# Designing a nanobody against a DUF3969 family protein

Our target was a DUF3969 family protein from Eubacteriales.

Target sequence: MFMNFLDNIISENEEKILLINIVGVLETLRKGNLSINEAEKFLFSPYFINKLKRGDCNYEIIDILERGCELEDIASLLPQNLEKNIMELKEQALKVIKKYPKFENKFWV

Starting nanobody, numbered sequentially along the chain: QVQLQESGGGLVQPGGSLTLSCAASGYTFSLHAMGWFRQAPGKENEGVAAIRLRYHRKTYADSVKGRFTISRDNAKDTVYLRMNSLKPEDTAIYYCASIKKHPDDHTRTIYWGQGTQVTVSS

Predicted structure:
């Protein structure tokens, strides 16, 4: 369900769900329970970002995803900075979430 | 293939400045990032600074933040490391590195230069 709704113009509720998933992926990366390669296959890919752009996704989310695509560059060139960059990106995503309204409907049923 | 050539190393007194350059040649249009490493005698390789080429985002090791600046020449495939307030601890061979990343997968190739010596001594 989650991936299928991204074939269309993305709604405000879907953007909030995407941001929550971004935060979850970033924390899972930080804990070492997900590799950057896996995260790139899931969220941090140019293909996914381009689909979101065509769906008029919030540019703040696009910026976060594009920065996520650069995490492997940090891991390769300055690995000592990787955790800090993951935490900064997570904080950026959490700030954007605050701009979204409360969920009023049940999405899991 | 990408080839990297460093230049600008040398001998300098403590407190002095040097600027290193790294010229990339060959098939360079797909480069994602460039950066600098250093290796002091008897120590492991240390990342110093990196610049992500798409968005020009920069990151630095804590040991050099505020003293070193990485930059890119927009007209060339060249990056620079401007090193100010140099200390004896900055003495090392400085290596340029670059990353090529395939657009549709996670395959990466890392290219390395041959190194340039920086010696900080009175």

Every structure and binding outcome here was predicted by computation rather than measured.

## Design 1

We began in the nanobody's CDR3 loop, with lysine 101 to arginine and arginine 108 to tyrosine. The pair was disfavored by the calculation. Neither the starting nanobody nor this variant could be placed reliably on the target, so we had no contacts to explain why. The starting sequence remained our working design.

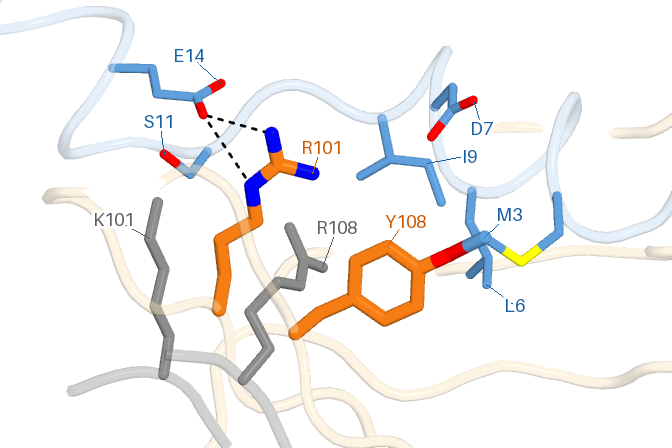
Arginine 108 to tyrosine and lysine 101 to arginine, with the old binder laid onto the new pose, old side chains gray, new ones orange, and target residues including Leu6, Asp7 and Glu14 blue. Only one of the repeated predictions is pictured each time, with dashes for its possible hydrogen bonds; only those that persist from model to model count as bonds in the text.

## Design 2

Next came alanine 50 to tyrosine in CDR2, with arginine 108 to asparagine in CDR3. These were predicted to weaken binding. The nanobody's placement was still too uncertain to interpret, and we kept neither substitution.

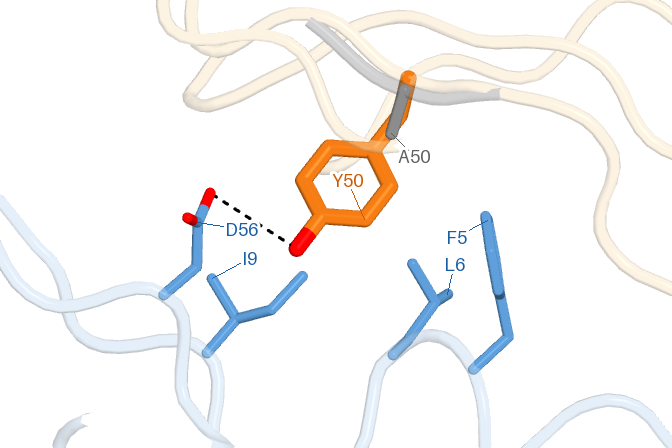
Alanine 50 to tyrosine, with the old binder laid onto the new pose, beside target Phe5, Leu6, Ile9 and Asp56.

## Design 3

Here four CDR3 residues changed: isoleucine 99 to histidine, histidine 106 to leucine, arginine 108 to tyrosine and isoleucine 110 to leucine. Together they were predicted to strengthen binding greatly, and this became the working design.

Now we had an interface to look at. The binder's His99 lay against target Glu72, Asp73, Ser76 and Leu77, hydrogen bonding to Asp73 and Ser76. A compact ring that can both donate and accept hydrogen bonds plausibly suited this largely polar stretch of helix. Binder Leu106 made a backbone hydrogen bond with target Asn37 and leaned on Lys41. Binder Tyr108 rested against target Glu72, while Leu110 only grazed target Ser76 and Leu77.

We could not credit any one substitution. Remember, too, that Tyr108 had appeared in design 1 without settling the complex.

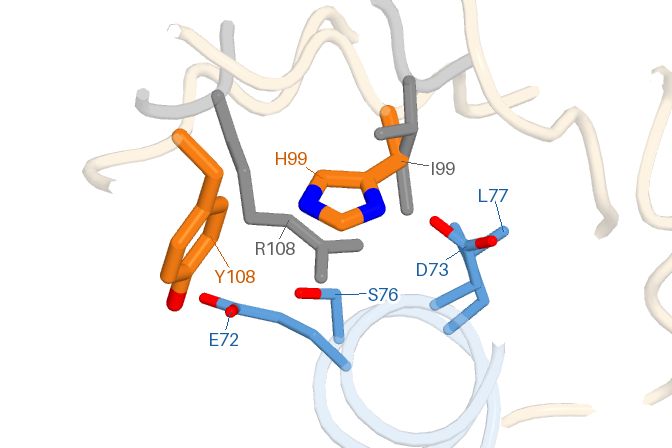
Isoleucine 99 to histidine and arginine 108 to tyrosine, with target Glu72, Asp73, Ser76 and Leu77.

## Design 4

From there we tried alanine 33 to proline in CDR1 and tyrosine 55 to arginine in CDR2. The combination was predicted to be harmful, and was dropped.

Pro33 kept alanine's contact with target Asp73 and added Leu77. But where Tyr55 had lain against target Glu66, Arg55 merely brushed Asp63. Elsewhere, binder Thr59 traded its hydrogen bond to target Asn81 for simple packing, and binder Lys101 gained a salt bridge to target Glu72. The lost ring contact and hydrogen bond may have outweighed the gains.

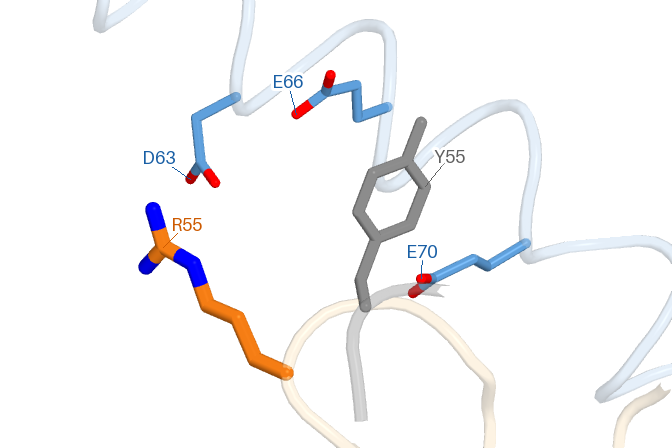
Tyrosine 55 to arginine, with target Asp63, Glu66 and Glu70.

## Design 5

This design combined arginine 57 to glutamate in CDR2 with histidine 99 to arginine, lysine 101 to leucine and leucine 106 to phenylalanine in CDR3. It was strongly disfavored by the calculation, and no dependable complex emerged.

Think about the charges in the working design, which we retained. Its Arg57, although close to the target's positive Arg67, formed salt bridges with target Asp63 and Glu70, so a glutamate there would probably have been repelled. The His99 hydrogen bonds and the bridge from Lys101 to target Glu40 were also at stake, leaving several possible causes.

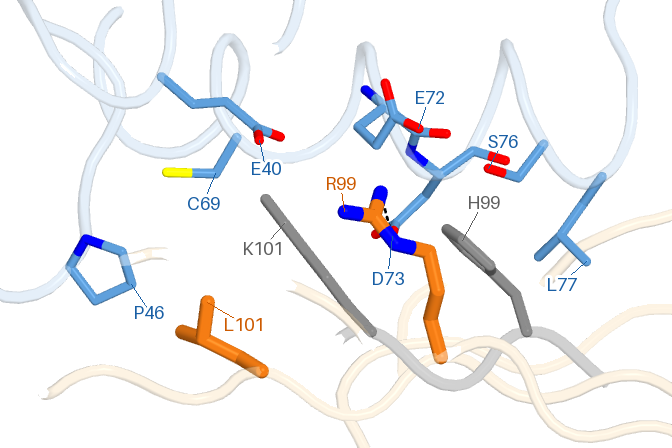
Histidine 99 to arginine and lysine 101 to leucine, with target residues including Glu40, Glu72, Asp73 and Ser76.

## Design 6

Within CDR3, we changed lysine 101 to arginine and aspartate 105 to leucine. This was predicted to be harmless but no help, so the working design stood. Arg101 preserved the positive charge and the salt bridge to target Glu40, adding a hydrogen bond to the backbone of target Cys69. Neither residue at binder position 105 engaged the target consistently.

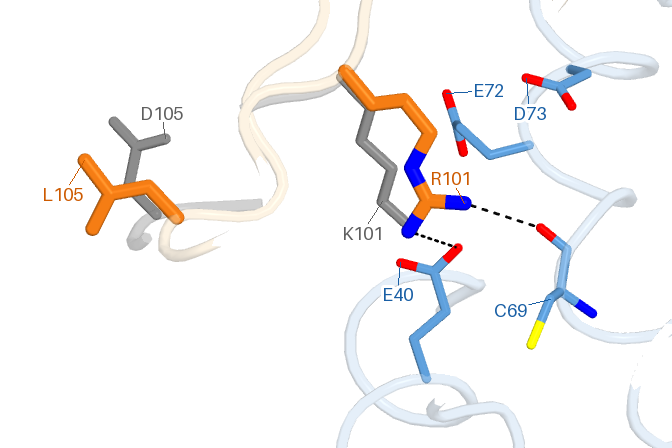
Lysine 101 to arginine and aspartate 105 to leucine, with target Glu40, Cys69, Glu72 and Asp73.

## Design 7

Then came glycine 35 to threonine in CDR1 and tyrosine 108 to glutamate in CDR3. They were predicted to weaken binding sharply, left the docking uncertain, and were discarded. Tyr108 had rested on target Glu72, so glutamate probably brought two negative charges together. Gly35 had just skimmed target Leu77, and there may have been little room for a side chain.

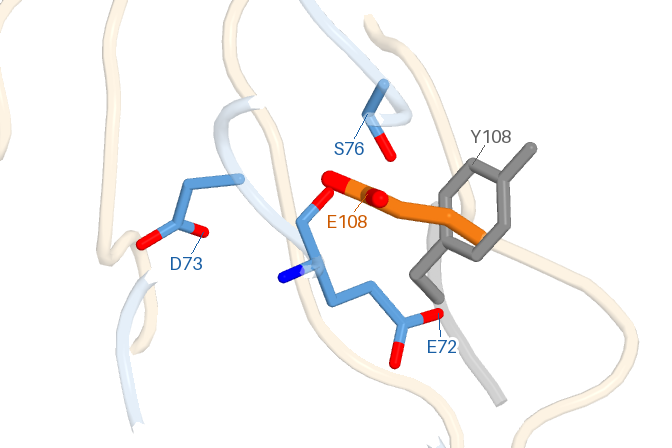
Tyrosine 108 to glutamate, with the variant laid onto the earlier pose, beside target Glu72, Asp73 and Ser76.

## Design 8

In CDR2 we tried alanine 50 to aspartate and arginine 52 to tyrosine. The calculation heavily disfavored them, giving no trustworthy placement, and we kept neither.

Ala50 had sat against target Leu77, and burying a charge beside a leucine is usually costly. Arg52 had stretched along target Glu70, Asp73 and Ile74, forming a salt bridge with Glu70 that tyrosine could not reproduce. Either substitution could have contributed.

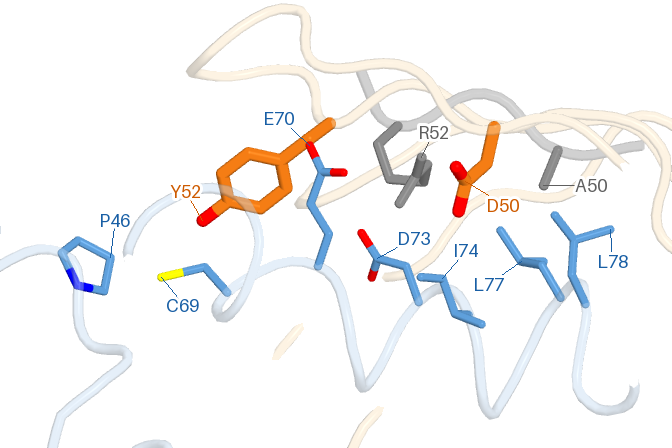
Arginine 52 to tyrosine and alanine 50 to aspartate, with target residues including Glu70, Asp73, Ile74 and Leu77.

## Design 9

Now consider glycine 35 to tyrosine in CDR1, with leucine 106 to isoleucine in CDR3. These were predicted to be very harmful, and were set aside. The complex was no longer well defined. A large ring replacing glycine near target Leu77 may have caused crowding, although isoleucine, branched close to the backbone, could also have disturbed the contacts with target Asn37 and Lys41.

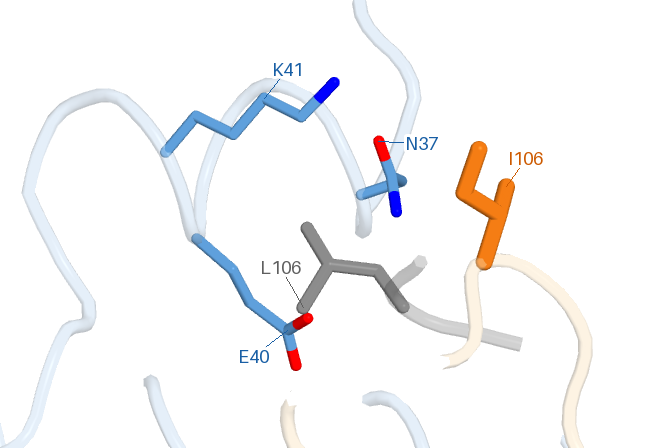
Leucine 106 to isoleucine, with the variant laid onto the earlier pose, beside target Asn37, Glu40 and Lys41.

## Design 10

All three loops changed here: histidine 32 to asparagine, alanine 33 to tryptophan, arginine 57 to tyrosine and tyrosine 108 to leucine. The set was predicted to weaken binding greatly, with no reliable arrangement, and the working design stayed.

In CDR1, His32 had hydrogen bonded to target Asp73, which Ala33 also touched, so tryptophan may have been too bulky there. The binder also gave up the Arg57 salt bridges and the ring against target Glu72.

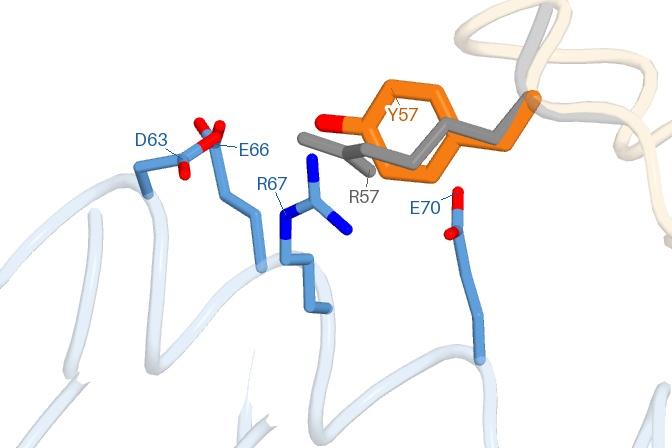
Arginine 57 to tyrosine, with the variant laid onto the earlier pose, beside target Asp63, Glu66, Arg67 and Glu70.

## Design 11

We next changed arginine 52 to methionine in CDR2 and leucine 106 to methionine in CDR3. The pair was predicted to be helpful, and both entered the working design.

Met52 still lay along target Glu70, Asp73 and Ile74, but without the salt bridge, which was evidently dispensable. A flexible, nonpolar chain may have been a better neighbor for Ile74. Met106, meanwhile, touched target Glu40 in place of Asn37 and Lys41. We could not separate the two contributions.

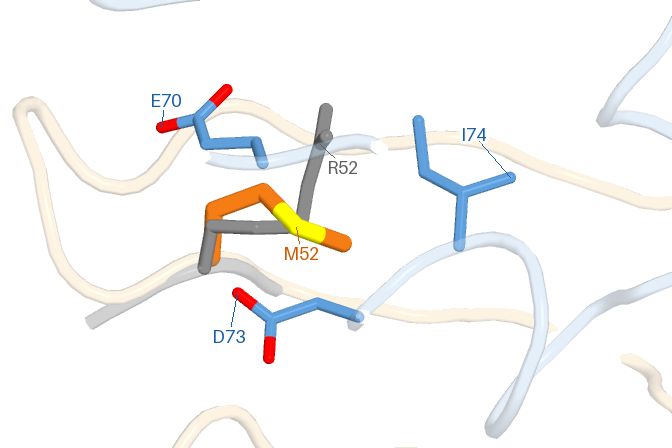
Arginine 52 to methionine, with target Glu70, Asp73 and Ile74.

## Design 12

A single CDR2 substitution followed, lysine 58 to threonine. Predicted binding was essentially unchanged, and we did not adopt it here. Neither side chain held a lasting contact with the target, which probably explained the indifference.

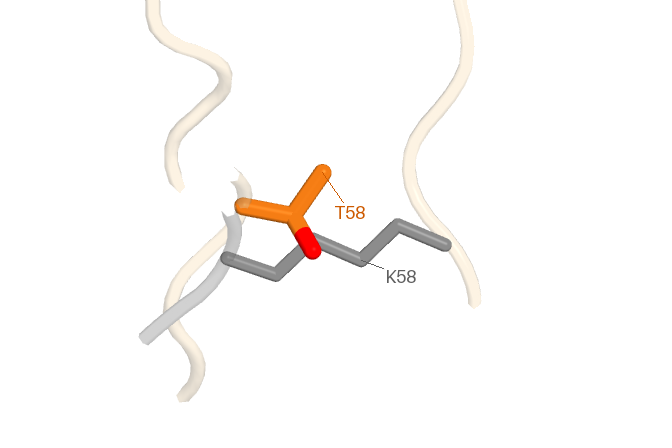
Lysine 58 to threonine, with no target residue close enough to be drawn.

## Design 13

This design spanned the three loops with glycine 35 to valine, arginine 54 to tyrosine, tyrosine 55 to tryptophan and tyrosine 108 to leucine. It was strongly disfavored by the calculation, could not be docked with confidence, and went no further.

Removing binder Arg54 might have eased repulsion from target Lys53. However, the design also enlarged the ring beside target Glu66, put a side chain at binder position 35 again, and removed Tyr108, which by now hydrogen bonded to target Glu40 as well as touching Glu72.

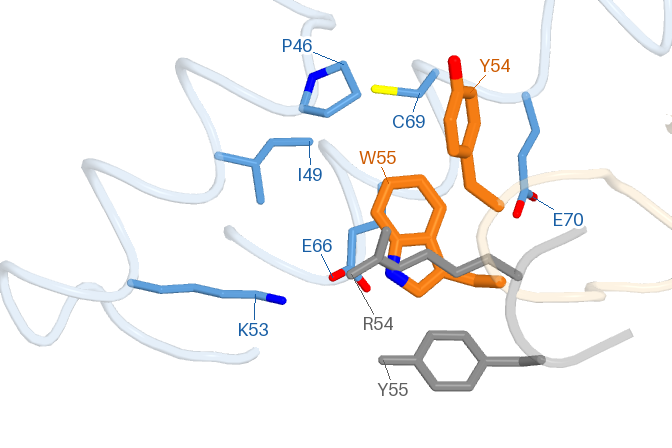
Tyrosine 55 to tryptophan and arginine 54 to tyrosine, with target residues including Pro46, Lys53 and Glu66.

## Design 14

Back in CDR3, we changed lysine 101 to tyrosine on its own. It was predicted to strengthen binding, and joined the working design.

Notice that the contacts did not explain this. Lys101 had formed a salt bridge with target Glu40, whereas Tyr101 had no consistent partner on the target. An effect on the loop's shape was possible, but that was only a guess.

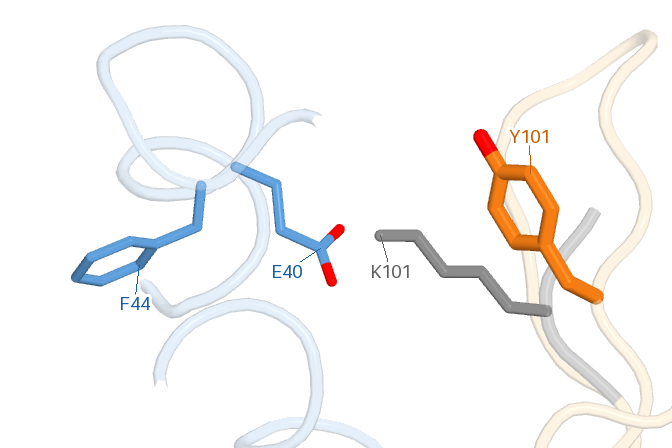
Lysine 101 to tyrosine, with target Glu40 and Phe44.

## Design 15

Then we tried alanine 33 to isoleucine in CDR1, arginine 57 to methionine and threonine 59 to asparagine in CDR2, and leucine 110 to valine in CDR3. These were predicted to be severely harmful, left the binding mode unresolved, and were not kept.

Methionine could not replace the bridges from Arg57 to target Asp63 and Glu70. Isoleucine may have crowded target Asp73, and asparagine may have upset the fit of Thr59 against target Leu78 and Asn81.

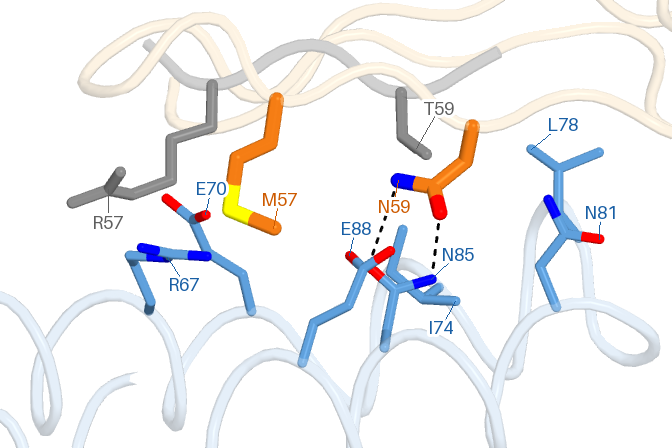
Threonine 59 to asparagine and arginine 57 to methionine, with target residues including Arg67, Glu70, Leu78 and Asn81.

## Design 16

In CDR2 we combined methionine 52 to phenylalanine with lysine 58 to threonine. The calculation favored the pair, and both were carried forward.

Phe52 met the same target residues as methionine, Glu70, Asp73 and Ile74, while Thr58 still had no steady partner. Nearby, binder Arg54 gained contact with target Pro46, and binder Arg57 added a salt bridge to target Glu66. Because Thr58 alone had been neutral in design 12, phenylalanine was the likelier cause, its rigid ring perhaps seating the loop more snugly.

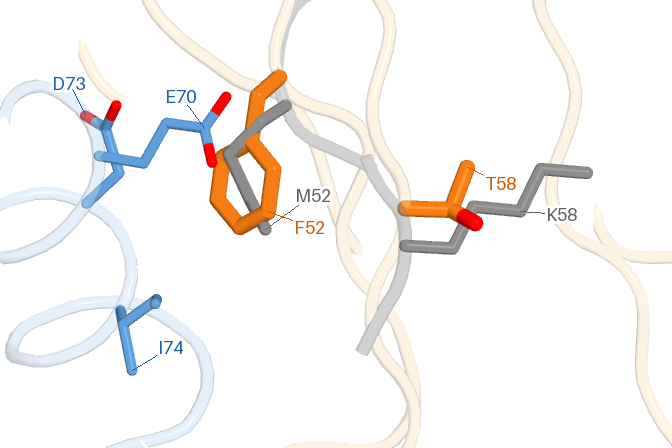
Methionine 52 to phenylalanine and lysine 58 to threonine, with target Glu70, Asp73 and Ile74.

## What this target wanted from a binder

Design 16 was the best overall, with a confidently modelled interface and far stronger predicted binding than the start. It carried Phe52, Thr58, His99, Tyr101, Met106, Tyr108 and Leu110 as substitutions.

Final sequence: QVQLQESGGGLVQPGGSLTLSCAASGYTFSLHAMGWFRQAPGKENEGVAAIFLRYHRTTYADSVKGRFTISRDNAKDTVYLRMNSLKPEDTAIYYCASHKYHPDDMTYTLYWGQGTQVTVSS

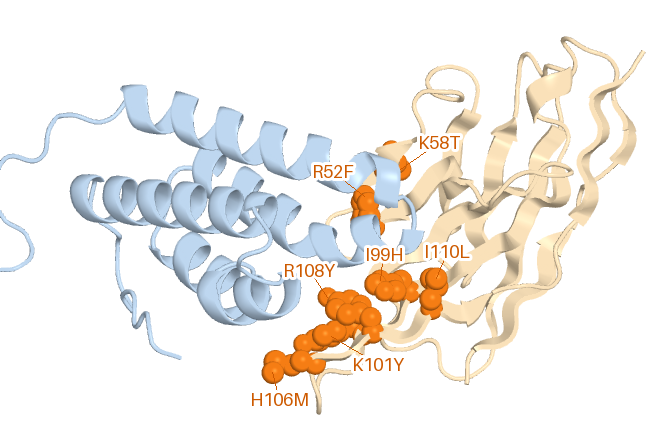
The whole final complex, with the target pale blue, the binder pale orange, and side chains that differ from the start as orange spheres.

So what should you take away? The predictions favored a binder that met the target's acidic helical surface with a mix of charge, hydrogen bonds and rings. That meant a positive Arg57 facing target Asp63, Glu66 and Glu70, with binder His32 and His99 hydrogen bonding to target Asp73. It also meant aromatic residues: Phe52 by target Ile74, Tyr55 by target Glu66, and Tyr108 by target Glu40 and Glu72.

Around target Leu77, the favored designs kept the binder's nonpolar Ala50 and framework Phe37. Further along, binder Thr59 hydrogen bonded to target Asn81, and framework Asp62 paired with target Lys84. Not every salt bridge was worth keeping, since the predictions preferred designs with uncharged residues at binder positions 52 and 101.

The calculation disfavored designs that enlarged binder Ala33 or Gly35, replaced Tyr55, Arg57 or Tyr108, or put an acid at position 50, 57 or 108. Those substitutions always came with others, so treat each as a likely hazard rather than an isolated cause.